The binder covers a largely helical surface of an archaeal CopG-family ribbon-helix-helix protein, in the C-terminal half of the chain, where nonpolar side chains lie among charged ones.

Target sequence: MAEGVIARVSKDIKKDIEFFAREEQTDKSQIIRELLAVGVKQKRLGYALDGYGKHELSLGKAAEMARLPLADFMEQAAKKGIPLTYSKNDLMRDFSAAG

Starting nanobody sequence: EVQLVESGGGLVQPGGSLRLSCAASGRISRNYAMAWFRQAPGQEREFVAGIIWSIGFTLYADSVRGRFTNSRDNSKNTLYLQMNSLRAEDTAVYYCAAVEISALLSDSPVERAAYWGQGTLVTVSS

The predicted pose of the binder on its target:
């Protein structure tokens, strides 16, 4: 069952939603759902990259915040020039833990 | 499952160079770290160089920094170790290894292990 969310938007945003609903021959709710999905992804990535860059989130926790596979998150962080916090000691720990 | 096969070892004079290859077969997850380790007679296995597969980020032991270069070729599923300015103390069996980075989700952590090759011998001798 879908959940409802309500917000008031500017006239310009409303006009754009109506425009794309007409262009794509769909309803406004579908356009809103698509825009929100994109917006939430971008919001989560921004928080994850910020938290990771400030050392407030581990690599794994940041990937979870972004809802991205670890490799995809690492690529995003690299593109932003955020230093990787995976050290030689972390690598050695991973090999030791695997047995 | 991943199988790792090293090649490129041999006999080389001090100051020489050698390039090791590690061909991986099977599926390599983008979440793997790969590494070279070495073991000389009578010594414990030691870390030489590592790489985060997905982004190409490299790590080196202090003893090889500036002399060895770790790199990868995604299209060939192959890890390389370029060894320059070789010294007698670099003599060892070199192993390629792969492990899933522990920061990954736990959906299959118990069933994942480190993968090791059989090793390739590098001898540095005059």
């Amino acid at each position: 069952m879908a959940e409802g969310v309500i917000a008031r938007v500017s006239k310009d945003i409303k006009k754009d939603i109506e425009f794309f609903a007409r262009e794509e021959q769909t309803d406004k709710s579908q356009i809103i759902r698509e825009l929100l999905a994109v917006g939430v992804k971008q919001k989560r990535l921004g928080y994850a990259l910020d938290g990771y860059g400030k050392h407030e989130l581990s690599l794994g926790k940041a990937a979870e915040m972004a809802r991205l596979p670890l490799a995809d998150f690492m690529e995003q962080a690299a593109k932003k020039g955020i230093p990787l916090t995976y050290s030689k000691n972390d690598l050695m720990r991973d090999f030791s833990a695997a047995g | 499952e991943v199988q790792l096969v090293e090649s490129g070892g041999g006999l080389v004079q001090p100051g020489g160079s050698l390039r090791l290859s590690c061909a991986a077969s099977g599926r390599i997850s983008r979440n793997y770290a790969m590494a070279w380790f070495r073991q000389a007679p009578g010594q414990e296995r030691e870390f030489v160089a590592g790489i985060i597969w997905s982004i190409g980020f490299t790590l080196y032991a202090d003893s090889v920094r500036g002399r060895f270069t770790n790199s990868r070729d995604n299209s060939k599923n192959t890890l390389y170790l370029q060894m320059n300015s070789l010294r007698a103390e670099d003599t060892a069996v070199y192993y390629c290894a792969a492990v899933e980075i522990s920061a990954l989700l736990s959906d299959s952590p118990v069933e994942r292990a480190a993968y090791w090759g059989q090793g390739t011998l590098v001898t540095v001798s005059s």

Residues are numbered sequentially along each chain, not by an antibody scheme. Every complex here is a computed model, and every binding outcome is a prediction drawn from such models. Each design makes substitutions in the nanobody and is compared with the baseline, the best design so far.

Is predicted binding stronger or weaker with L59F?

Prediction: Weaker. In the baseline, Leu59 of CDR2 rests against the target's Ser87 and Leu91. The phenylalanine variant has no reliable modelled pose, so contacts cannot explain the loss.

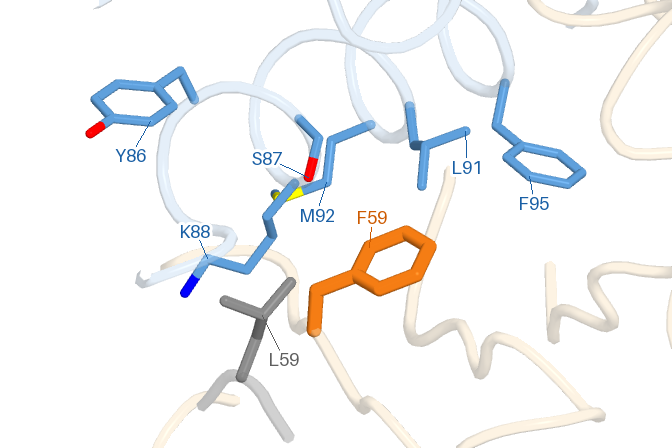
L59F near the target's Tyr86, Ser87, Lys88 and Leu91, with the old side chain gray, the new one orange and target residues blue, as in all the close-ups. The close-ups each come from a single predicted structure, whose polar contacts are dashed; only those that persist from model to model count as bonds in the text.

Will the target be bound less tightly after G50S and L104I?

Prediction: Yes, less tightly. The binder's Gly50 (CDR2) and Leu104 (CDR3) only graze the target's Leu91 and Leu70, respectively. The variant cannot be placed with confidence, and neither substitution can be singled out.

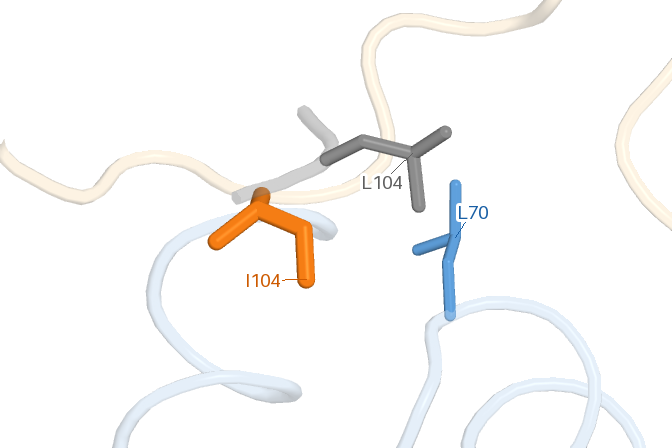
L104I beside the target's Leu70.

Is the combination of N31D, S54R and E100D harmful or helpful?

Prediction: Harmful, apparently. Asn31 in CDR1 originally touches the target's Leu70 and hydrogen-bonds to its Ala71 backbone, while binder residues 54 and 100 make only glancing contact. No dependable pose emerges. A new negative charge near the target's acidic Asp72 and Glu75 is one possible cause.

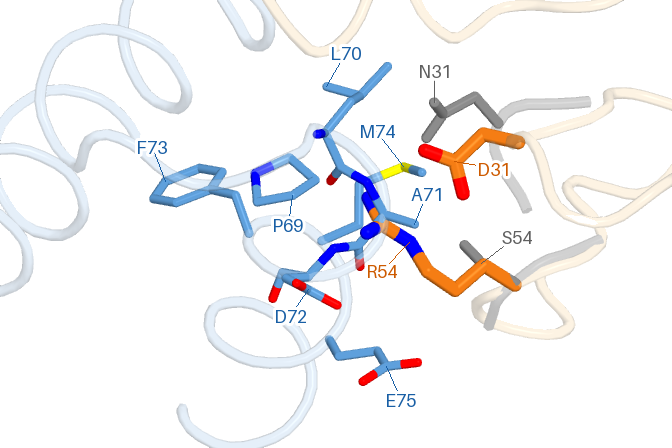
N31D and S54R, overlaid on the baseline pose, near the target's Leu70, Ala71, Asp72 and Glu75.

Pick the word for the V99T, S102P variant's modelled binding: stronger or weaker?

Prediction: Neither; about equal. In CDR3, Thr99 keeps valine's contact with the target's Phe95 but not with Asp94, and Pro102 touches Asp94 without serine's hydrogen bonds. The binder's Arg112 gains a salt bridge and backbone hydrogen bond to Asp94, perhaps compensating. The baseline stays.

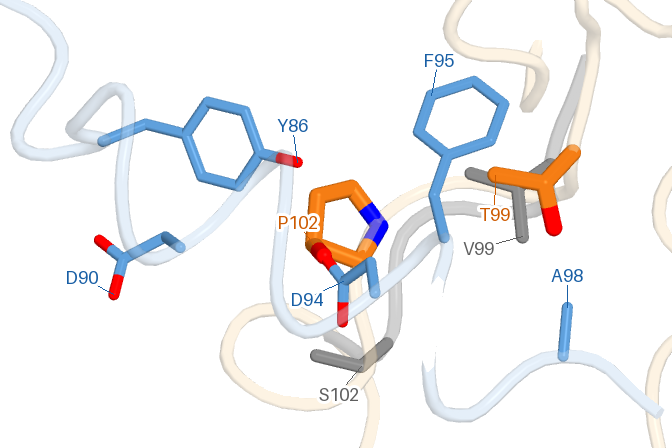
V99T and S102P beside the target's Asp94 and Phe95.

Does I101K loosen the hold on the target?

Prediction: Yes, it does. Ile101 in CDR3 nestles against the target's Leu70, Met74 and Tyr86. The variant yields no trustworthy pose, plausibly because burying a charge in that nonpolar patch is costly.

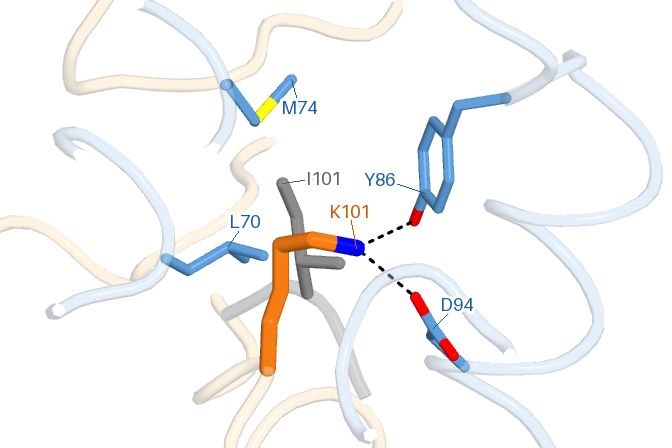
I101K among the target's Leu70, Met74 and Tyr86.

Does D107G harm or help?

Prediction: Neither, apparently. This CDR3 position makes no lasting target contact as aspartate or glycine, so there seems little to lose. The baseline is unchanged.

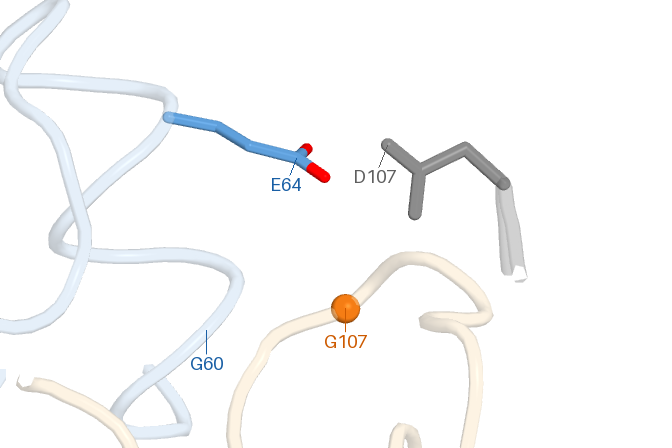
D107G near the target's Gly60 and Glu64, with the old binder overlaid on the new pose.

Stronger or weaker: which describes predicted binding after A114L?

Prediction: Weaker. Ala114, late in CDR3, just brushes the target's Ala98. Leucine may crowd that spot or disturb the loop, but the pose is too uncertain to tell.

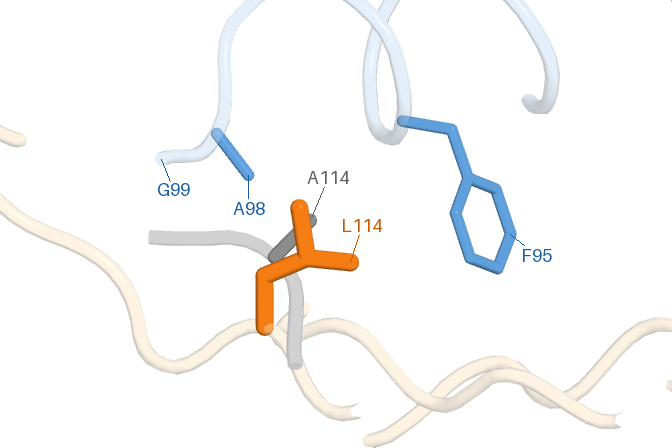
A114L near the target's Phe95, Ala98 and Gly99.

Will binding be less tight with F57L, E100D and S102A?

Prediction: Yes, less tight. Phe57 in CDR2 starts against the target's Leu84; in CDR3, Glu100 skims the target's Asp94 and Ser102 hydrogen-bonds to it. Alanine lacks serine's hydroxyl, but without a credible pose the cause remains open.

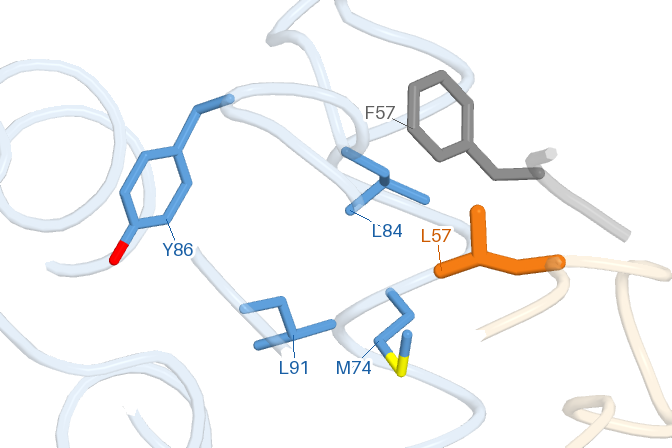
F57L near the target's Leu84 and Tyr86.

Is pairing F57E with L59W harmful or helpful?

Prediction: Neither, apparently. The binder's Glu57 still touches the target's Leu84, while Trp59 extends beyond Ser87 and Leu91 to the target's Leu84, Tyr86 and Lys88. Wider coverage may be offset by the new charge, or by the binder's Trp116 losing the target's Phe95. The starting design remains the baseline.

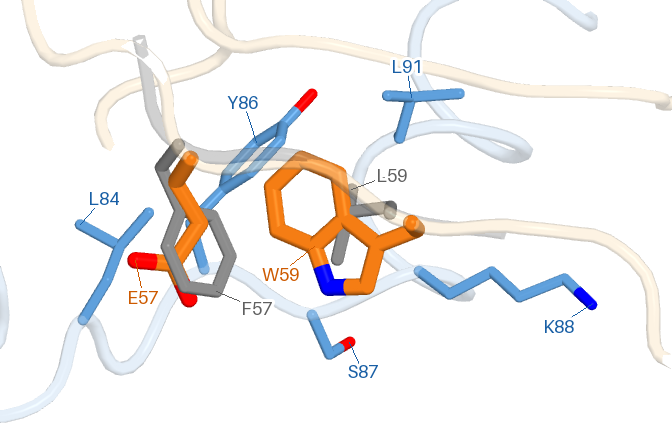
F57E and L59W beside the target's Leu84, Tyr86, Lys88 and Leu91.

Choose the word for modelled binding with S54V, L59F and S106R: stronger or weaker?

Prediction: Stronger. In CDR2, Val54 packs against the target's Ala71, Met74 and Glu75, which serine only grazed, and Phe59 adds the target's Tyr86 and Lys88 to leucine's contacts. Position 106 in CDR3 has no steady partner before or after. Since L59F alone fares worse, its effect seems to depend on its companions. All three substitutions enter the baseline.

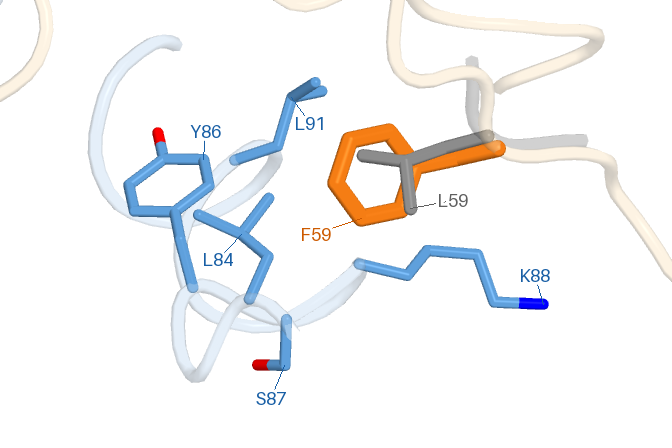
L59F beside the target's Tyr86, Ser87, Lys88 and Leu91.

Will the target be held less tightly after R30N, I51R and L104V?

Prediction: Yes, far less tightly. Arg30 in CDR1 normally forms salt bridges with the target's Asp72 and Glu75, which neutral asparagine cannot do. The binder's Leu104 touches the target's Gly60, while Ile51 has no steady contact. No reliable pose results, and any of the substitutions could contribute.

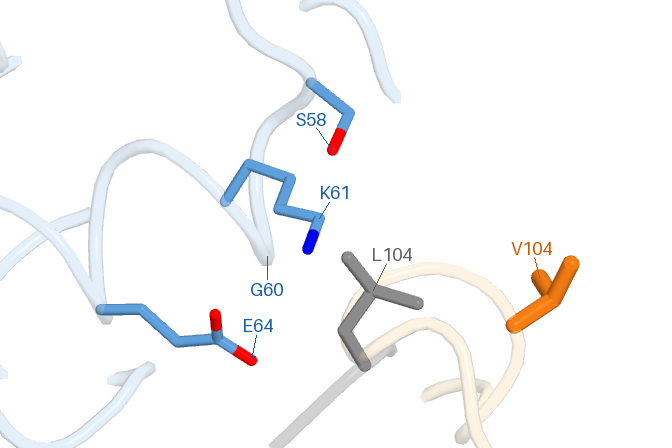
L104V, overlaid on the baseline pose, near the target's Ser58, Gly60 and Lys61.

Are V54I and L105F together harmful or helpful?

Prediction: Harmful, apparently. The binder's Ile54 merely brushes the target's Ala71, losing valine's packing, and Phe105 in CDR3 gives up leucine's faint contact with the target's Glu64. CDR1 also loses contacts with Ala71, suggesting that the added bulk shifts the binder.

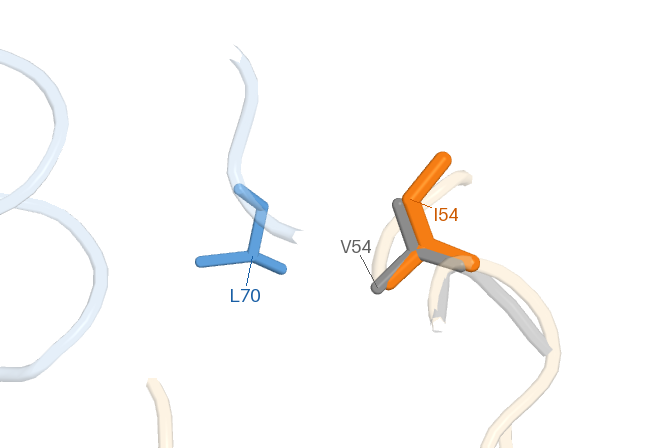
V54I with the target's Leu70, the old binder overlaid on the new pose.

Is the R30I variant's predicted binding stronger or weaker?

Prediction: Much weaker. The binder's Arg30 leans on the target's Ala71 and pairs with Asp72 and Glu75; with isoleucine there is no convincing pose. This lone substitution, consistent with the R30N design, suggests that the acidic patch needs a positive partner.

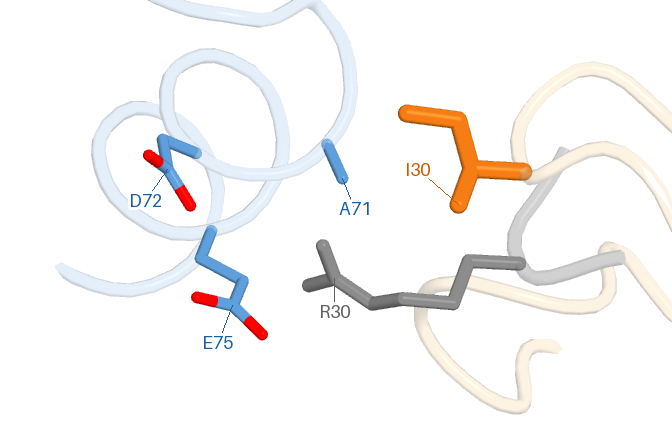
R30I near the target's Ala71, Asp72 and Glu75.

Will V99I and A113I make binding less tight?

Prediction: No, tighter. Like valine, the binder's Ile99 meets the target's Asp94 and Phe95, and position 113 still only skims the target's Ala98. Elsewhere, binder residues Ile101, Leu104 and Leu105 gain contacts with the target's Ala71, Tyr86 and Leu59, respectively, though CDR1 loses some with Ala71. The larger side chains may reseat CDR3. Both join the baseline.

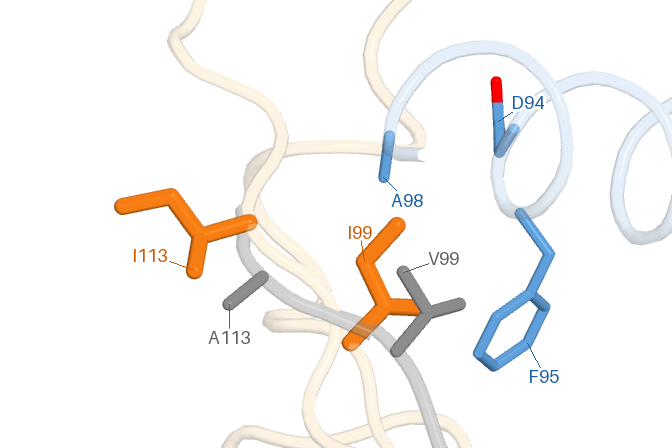
V99I and A113I near the target's Asp94, Phe95 and Ala98.

Do G50L, F59L and A103L together harm or help?

Prediction: They harm, apparently by a wide margin. The binder's Leu50 reaches the target's Tyr86, Leu91 and Phe95, but its Leu59 keeps only Lys88 from phenylalanine's broad footprint. Position 103 still just grazes the target's Asp94. Bulk in place of glycine may wedge the surfaces apart, or the missing ring may be the cost.

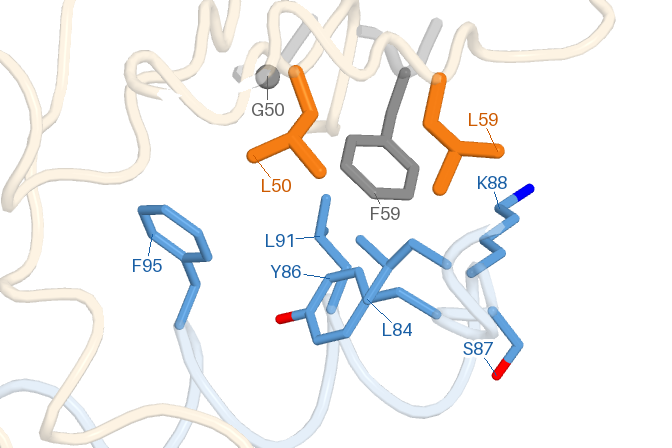
G50L and F59L near the target's Tyr86, Lys88, Leu91 and Phe95.

Which word fits modelled binding after F57M: stronger or weaker?

Prediction: Stronger. The binder's Met57 lies against the target's Leu84, just as phenylalanine does. A flexible chain may fit more comfortably, although the contacts do not account for the gain. Met57 becomes part of the baseline.

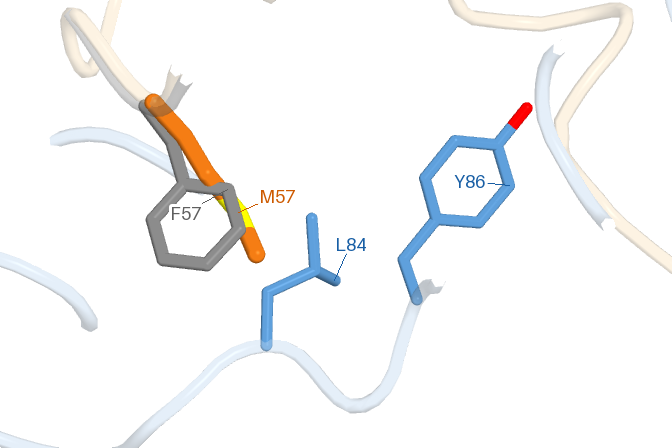
F57M beside the target's Leu84 and Tyr86.

Is the target bound less tightly with M57I and D107L?

Prediction: Yes, far less tightly. The binder's Ile57 retains the target's Leu84. Its Asp107, which in this baseline hydrogen-bonds to the target's Ser58, becomes a leucine against the target's Gly60 and Leu70, and the binder's Leu105 loses Gly60. The lost hydrogen bond, a rearranged loop or isoleucine's branching could be responsible.

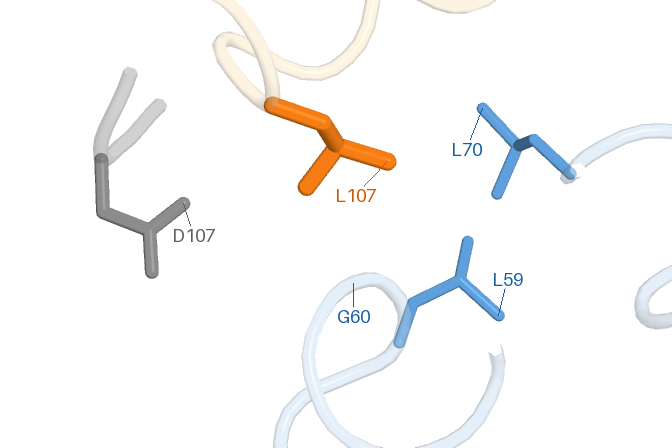
D107L near the target's Leu59, Gly60 and Leu70, with the old binder overlaid on the new pose.

Is combining I101W with A103H harmful or helpful?

Prediction: Very harmful, apparently. The binder's Trp101 keeps the target's Leu70 and trades Ala71 for Leu59, Met74 and Tyr86. Its His103 meets the target's Tyr86, whereas alanine grazes Asp94. The rings may push neighbors out of place, since the binder's Ile55 loses the target's Ala78 and the Ser58 hydrogen bond disappears.

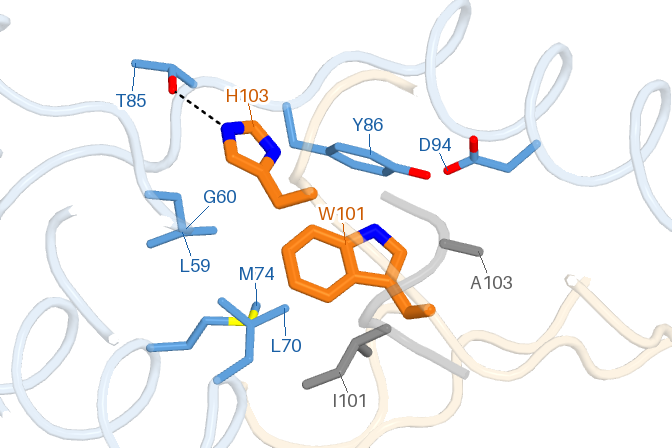
I101W and A103H among the target's Leu59, Leu70, Met74 and Tyr86.

The best design overall carries S54V, F57M, L59F, V99I, S106R and A113I. It is predicted to bind far better than the start, with a confidently modelled interface.

Final nanobody sequence: EVQLVESGGGLVQPGGSLRLSCAASGRISRNYAMAWFRQAPGQEREFVAGIIWVIGMTFYADSVRGRFTNSRDNSKNTLYLQMNSLRAEDTAVYYCAAIEISALLRDSPVERIAYWGQGTLVTVSS

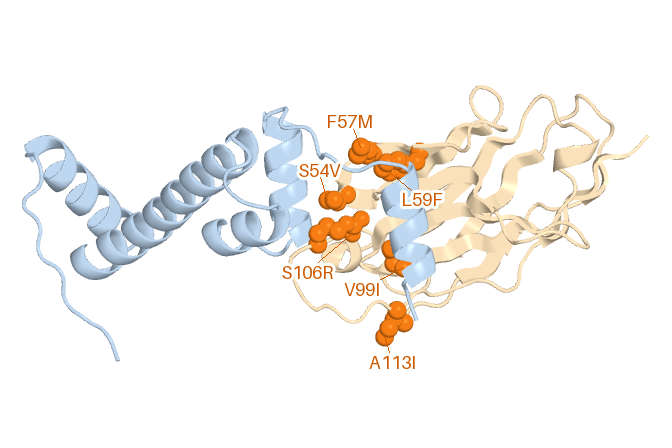
The final complex, with the target pale blue, the binder pale orange and side chains that differ from the start as orange spheres.

For this target, the predictions favor a nonpolar center bordered by complementary charges. The binder's Ala35, Phe37, Ala97 and Ile99 cover the target's Phe95, while Phe47 meets the target's Leu91 and Met92. In the final combination, an aromatic ring at binder position 59 spans target residues Tyr86 to Lys88 and Leu91. Moderately sized nonpolar side chains suit the rest: the binder's Val54 by the target's Ala71, Met57 by Leu84, and Ile101 by Leu70.

At the rim, the clearest predicted preference is for the binder's Arg30 opposite the target's Asp72 and Glu75. The final model also pairs the binder's Asp62, Arg106 and Asp107 with the target's Lys88, Asp94 and Ser58, respectively. The predictions argue against removing the positive charge at binder position 30, adding one at 101 or placing leucine at 114. They also caution against extra bulk at 50, 101 and 103, though that is tested only in combinations whose new contacts do not bring better predicted binding.